Q: The target is a glycosyltransferase family 28 N-terminal domain-containing protein from Alphaproteobacteria.

Target sequence: MSGTVVAIWLGAGGAAHAASCLAAIREAHPGVRLILLTTPEGRREAGDLADICWPDGAARGPSGFLARMRRLSWASPSHIHDLEGSCMTRFLRFCVWPRPQWRLRAPF

Starting minibinder: GVFEDIDELRRFFRRFFPEFRRFFSRRMLRLVLRQVVRNIARRHRRHRREAEAFLRELEEYMDRNWN

Modelled complex:
Amino acid sequence: MSGTVVAIWLGAGGAAHAASCLAAIREAHPGVRLILLTTPEGRREAGDLADICWPDGAARGPSGFLARMRRLSWASPSHIHDLEGSCMTRFLRFCVWPRPQWRLRAPF
Amino acid sequence: GVFEDIDELRRFFRRFFPEFRRFFSRRMLRLVLRQVVRNIARRHRRHRREAEAFLRELEEYMDRNWN
């Protein structure tokens, strides 16, 4: 099965928001690999709802953001679903190449 | 087009510059901005000059407002 989609969720809106969105993403992308970029707490709460879980989505430091930018670009997803909607997650939209289709699903 | 991408990023960057300054060192933000503008140039290959001018604009904004 070709293709990858990413969901970014760092805790905004709580686990119910994440679970609802991840189910909708699965339904929208049947058979496509789903990666959840989240926190260690988010992995515990929702990690089993994705095929792959990256729990370092809020890690800080000069290299942390660049690492996420490069890793997302390397994965080359067709879509990124931003379940968080923070300043930094929205900034990733400009940073990822090739440019995925970006879907904002923030709780607010 | 290229001007829509530039305008969107300009507004976003200026709106959230205090957050970027808090999150990044100046050196790191410069590296990220170069990559972001390179992505714009890759998407709009015929507008490389405009992308380069925009990068200078963003770097000047950053340097002027870093404190």
């Amino acid at each position: 099965m070709s293709g990858t989609v990413v969901a970014i969720w760092l805790g905004a809106g709580g686990a119910a928001h994440a679970a609802s969105c991840l189910a909708a993403i699965r339904e929208a992308h049947p058979g496509v690999r789903l990666i959840l970029l989240t926190t260690p707490e988010g992995r515990r709460e929702a990690g089993d709802l994705a095929d792959i879980c990256w729990p370092d989505g809020a890690a800080r430091g000069p290299s942390g953001f660049l690492a996420r930018m490069r890793r997302l670009s390397w994965a080359s997803p067709s879509h990124i679903h931003d379940l968080e909607g923070s300043c930094m997650t929205r900034f990733l939209r400009f940073c990822v190449w090739p440019r995925p289709q970006w879907r904002l699903r923030a709780p607010f | 087009g290229v001007f829509e991408d530039i305008d969107e990023l300009r507004r976003f960057f200026r709106r959230f510059f205090p957050e970027f300054r808090r999150f990044f060192s100046r050196r790191m933000l410069r590296l990220v901005l170069r990559q972001v503008v390179r992505n714009i140039a890759r998407r709009h290959r015929r507008h490389r000059r405009e992308a380069e001018a925009f990068l200078r604009e963003l770097e000047e904004y950053m340097d002027r407002n870093w404190n």

A: Every structure and binding outcome here is predicted rather than measured.

Q: Binder F12 lies against target C87, R90, F91 and F94. True or false: F12L is predicted to outperform the starting design.

A: False, it would underperform. Leucine keeps R90 and F91 but loses C87 and F94, probably because it cannot span the patch as the ring does.

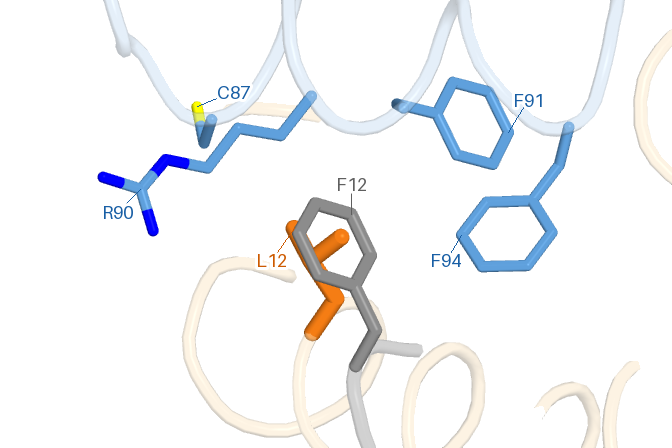
F12L beside target C87, R90, F91 and F94, with the old side chain gray, the new one orange and target residues blue. The close-ups each come from a single predicted structure, whose polar contacts are dashed; the description keeps to bonds found in a majority of the models.

Q: Binder F20 touches target C87, M88 and F91, while binder R43 meets target W97 and R99. Is F12S with F20Y and R43A a predicted upgrade?

A: No, a large downgrade. Y20 adds a hydrogen bond to the target's C87 backbone and A43 keeps W97, but S12 only grazes F94. Losing that ring is a plausible cause, though the substitutions come together.

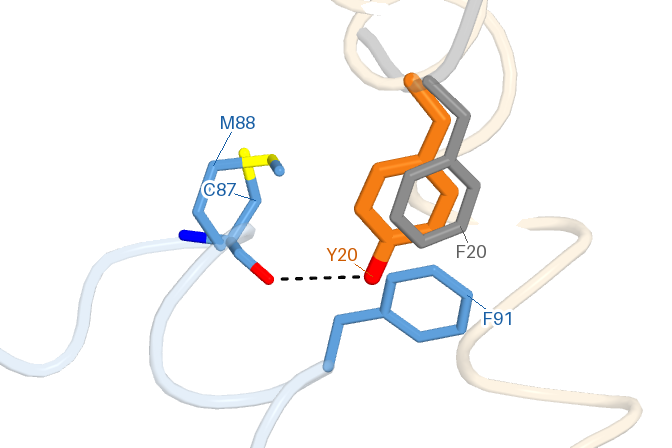
F20Y with target C87, M88 and F91.

Q: Does F12W, enlarging that same ring, give a stronger or weaker predicted binder?

A: A much weaker one, with no reliable placement on the target. Tryptophan may be too bulky here.

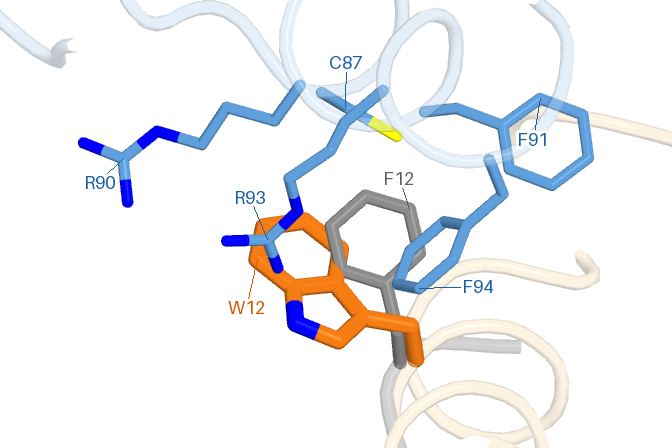
F12W with target C87, R90, F91, R93 and F94.

Q: True or false: R43A alone, removing the arginine beside target W97 and R99, is expected to outperform the starting design.

A: True, and it becomes the current lead. Alanine still touches W97, and probably helps by removing a positive charge that repels R99.

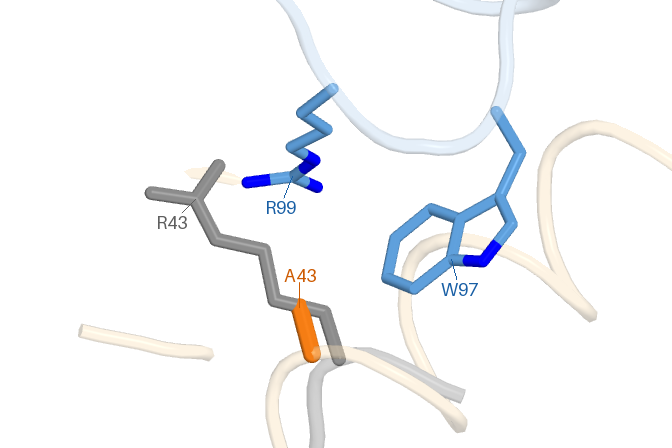
R43A with target W97 and R99.

Q: Binder F16 touches target C87, and binder L29 touches target F91. Binder N39 hydrogen-bonds to the backbone of target F94 and C95 and rests against W97. Is F16S with L29A and N39D a predicted upgrade?

A: No, a steep downgrade. S16 hardly reaches C87, A29 has no lasting contact, and D39 keeps W97 without the hydrogen bonds. Unlike asparagine, aspartate's side chain cannot donate to backbone carbonyls, but any of these losses could matter.

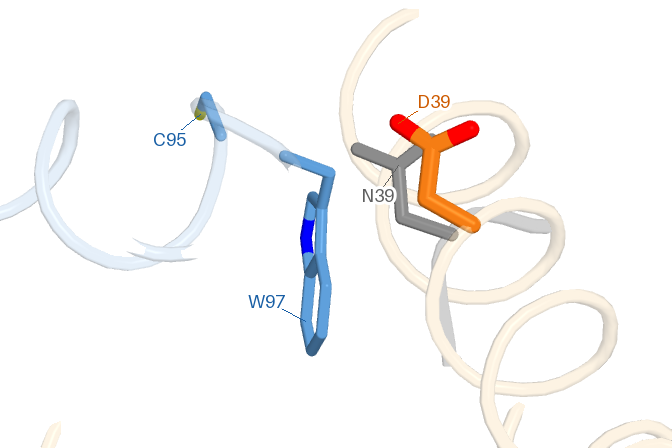
N39D with target C95 and W97, the old binder overlaid on the new pose.

Q: Binder D5 forms a salt bridge with target R99, F16 meets target C87, and V36 touches target F94 and C95. Is the candidate with D5E, F16N and V36A predicted to bind more strongly or more weakly?

A: Far more weakly. It has no dependable pose, so contacts cannot identify the cause.

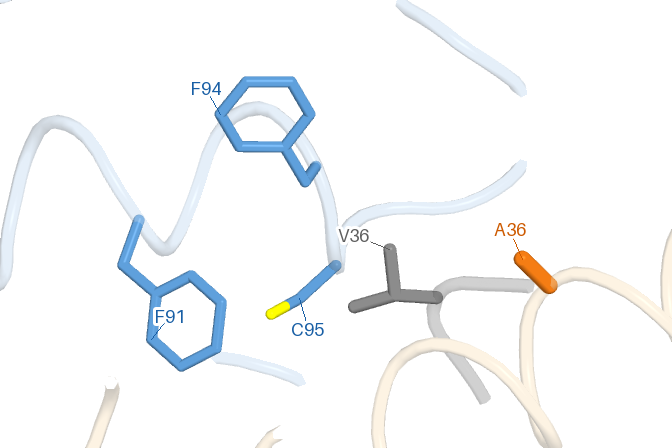
V36A with target F91, F94 and C95, overlaid on the earlier design's pose.

Q: Binder R38 has no steady target contact. True or false: R38E would outperform the current lead in the predictions.

A: False, the two would roughly tie. Glutamate also stays clear of the target, which likely explains why reversing the charge matters little.

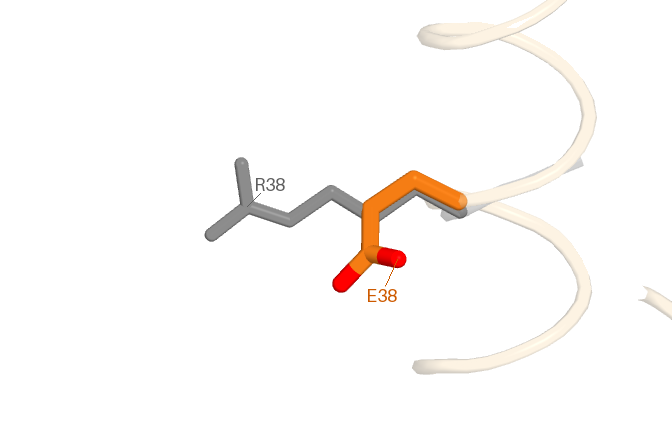
R38E, with no target residue close enough to draw.

Q: Binder E8 forms a salt bridge with target R93 and touches F94. Is E8L a predicted upgrade?

A: No, a sideways move, so the lead keeps E8. Leucine retains F94 without the salt bridge, suggesting that the bridge adds little or that nonpolar contact compensates.

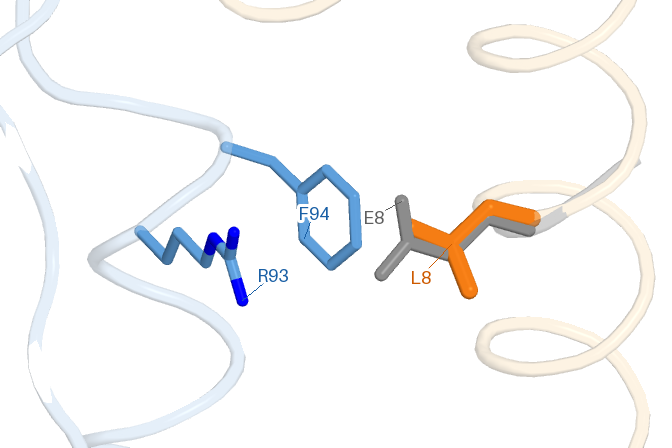
E8L with target R93 and F94.

Q: Binder L29 meets target F91, V36 meets target F94 and C95, and N39 bonds to the backbone there. Do L29V, V36W and N39K make a stronger or weaker predicted binder?

A: A far weaker one, lacking a trustworthy pose. Tryptophan could crowd the interface and lysine could disrupt the hydrogen bonds, but neither is isolated.

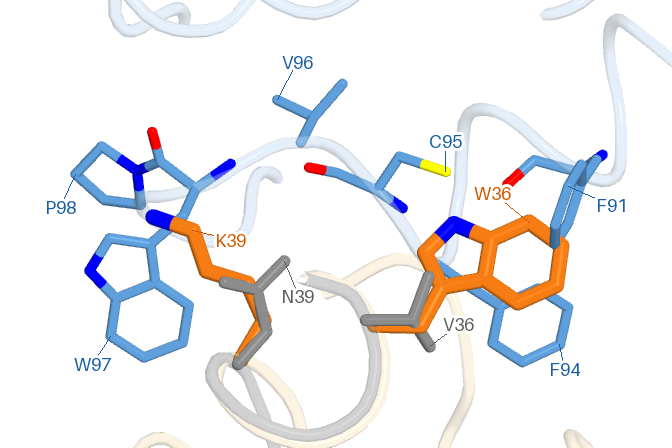
N39K and V36W with target F91 and F94 through P98, overlaid on the earlier design's pose.

Q: Binder F24, in the loop between helices, contacts target P62, F65, M88 and F91. True or false: F24V is expected to outperform the current lead.

A: False, it would underperform badly, with no convincing placement. Valine is probably too short to fill this hydrophobic site.

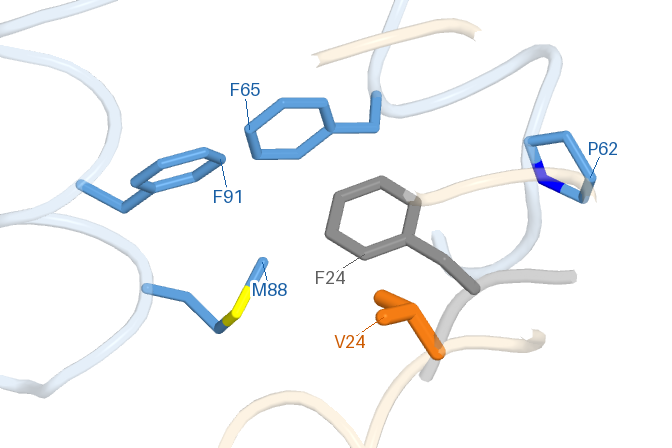
F24V with target P62, F65, M88 and F91.

Q: Binder D5 pairs with target R99, while binder N39 and R42 both touch target W97. Is D5E with N39F and R42W a predicted upgrade?

A: No, a downgrade. E5 keeps the salt bridge, and W42 only brushes W97. F39 reaches target M69, C95, V96 and W97 but gives up the backbone hydrogen bonds, which may outweigh the added packing, though the other substitutions could contribute.

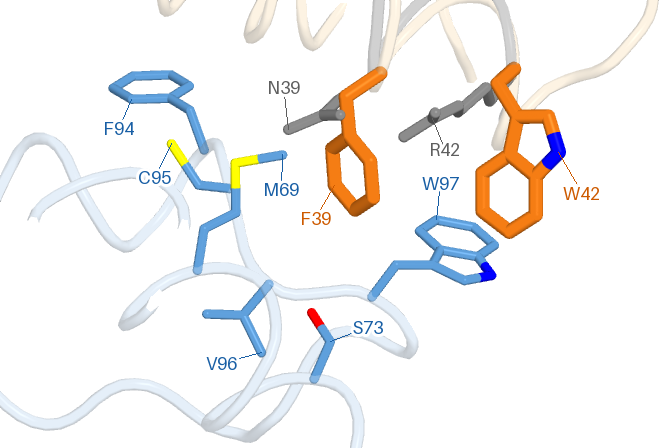
N39F and R42W with target M69 and F94 through W97, the old binder overlaid on the new pose.

Q: Binder F16 rests on target C87. Is F16Y predicted to be stronger or weaker?

A: Neither; it binds about equivalently and is not kept. Tyrosine retains C87 and hydrogen-bonds to target R90, while binder F23 loses target P62. The new bond may gain little over bonding with water.

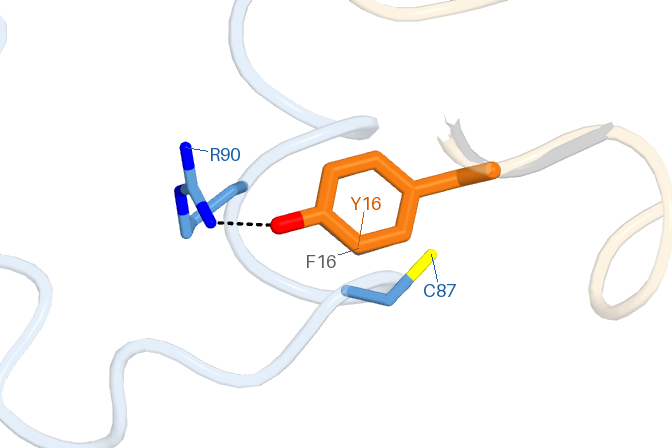
F16Y with target C87 and R90.

Q: Binder E19 touches target C87, F23 covers target G61, P62, F65 and M88, and F24 fills the neighboring site. True or false: E19D with F23Y and F24W is predicted to outperform the current lead.

A: False, it would fall far short. D19 keeps C87, but Y23 retains only M88 and W24 loses P62. The larger rings may fit poorly, though no single substitution can be blamed.

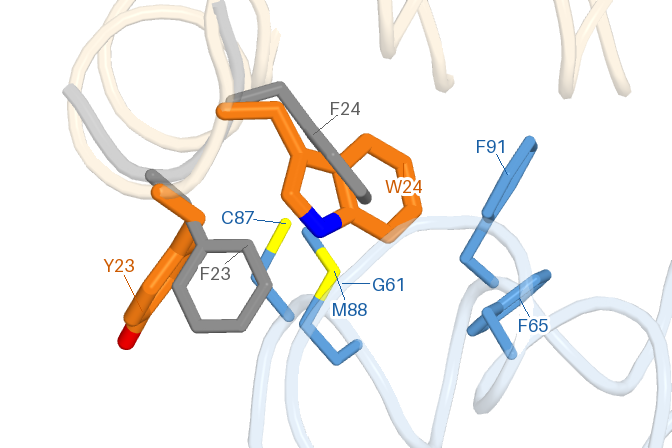
F24W and F23Y with target G61, F65, C87, M88 and F91, the old binder overlaid on the new pose.

Q: In the binder's second helix, M28 touches target P62 and L66, V32 touches target F91, and V36 touches target F94 and C95. Is M28L with V32L and V36A a predicted upgrade?

A: Yes, and it becomes the current lead, retaining R43A. L28 keeps L66 and A36 keeps F94, while L32 spreads across F65, M69, F91 and C95. Binder N39 gains a hydrogen bond to the target's V96 backbone. A larger residue at 32 and a smaller one at 36 may seat the helix better, but the credit belongs to the set.

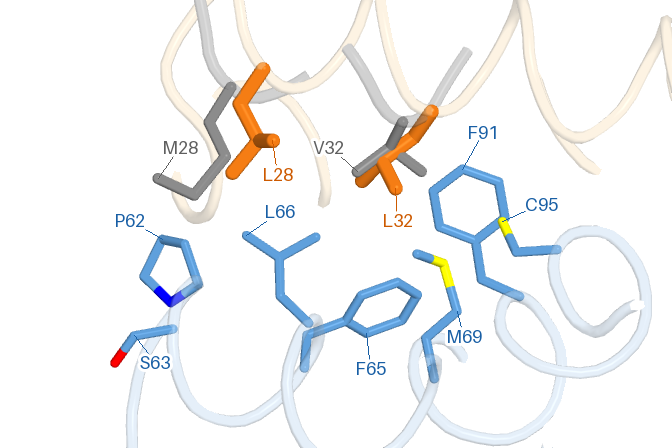
V32L and M28L with target P62, F65, L66, M69, F91 and C95.

Q: Binder F23 now meets target G61, P62 and M88, L29 meets target F91, and A43 meets target W97. Do F23L, L29M and A43P give a stronger or weaker predicted binder?

A: A weaker one. M29 and P43 keep their partners, but L23 holds only M88, and binder N39 loses its bond to target V96. Reduced coverage or proline straining the helix could be responsible.

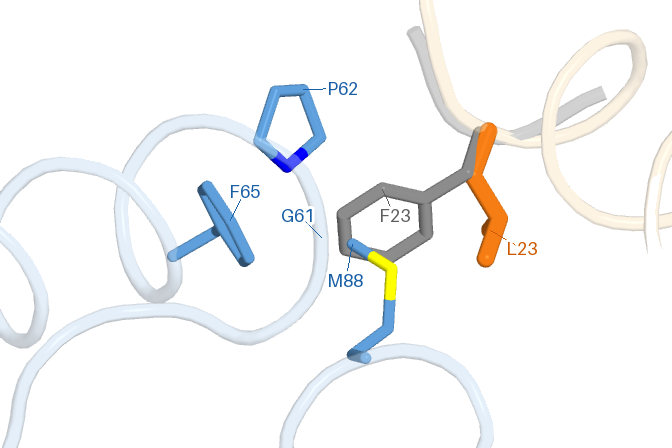
F23L with target G61, P62, F65 and M88.

Q: Binder F12 lies against target R90, F91 and F94, R42 touches target W97, and H44 skims target R99. True or false: F12I with R42V and H44E is expected to outperform the current lead.

A: False, it would underperform. V42 keeps W97, E44 makes no stable contact, and I12 retains only R90. Binder E8 also loses its salt bridge. This fits a preference for phenylalanine at 12 without isolating it.

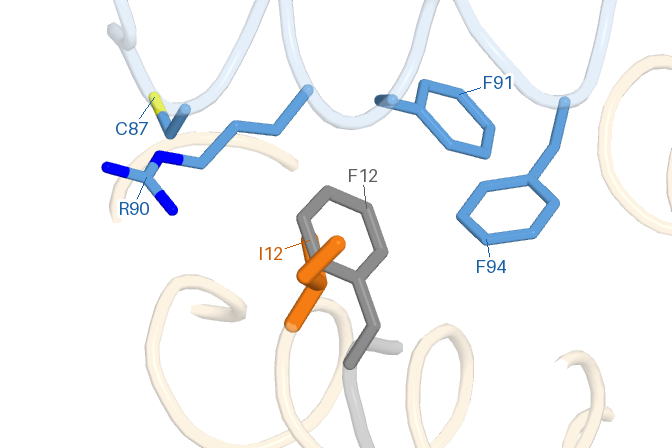
F12I with target C87, R90, F91 and F94.

Q: Which design is best overall?

A: The one carrying M28L, V32L, V36A and R43A, predicted to bind far better than the start and with a confidently modelled interface.

Final sequence: GVFEDIDELRRFFRRFFPEFRRFFSRRLLRLLLRQAVRNIARAHRRHRREAEAFLRELEEYMDRNWN

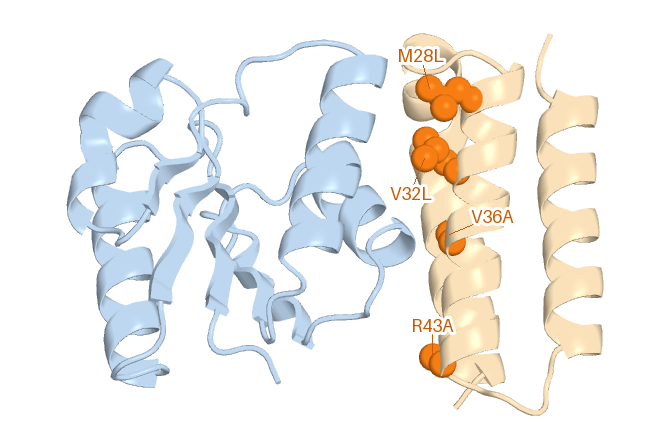
The final complex, with the target pale blue, the binder pale orange and changed side chains as orange spheres.

Q: What does this target want from a binder?

A: The predictions favor close hydrophobic packing around target F65, M88, F91 and F94. The clearest preferences are phenylalanine at binder positions 12 and 24: leucine or tryptophan at 12 and valine at 24 each weaken predicted binding alone. Binder F20 and F23 extend that surface, and position 16 accepts phenylalanine or tyrosine.

In the second helix, the predictions favor L28, L32 and A36 together. Binder N39 suits the target backbone from F94 to V96, although its replacements all come with other substitutions. Near target R99, they favor keeping the binder's acidic residue at 5 and a small, neutral one at 43, avoiding arginine there. Binder positions 8 and 38 tolerate the changes tried, and extra bulk or an extra hydrogen bond does not by itself promise a predicted gain.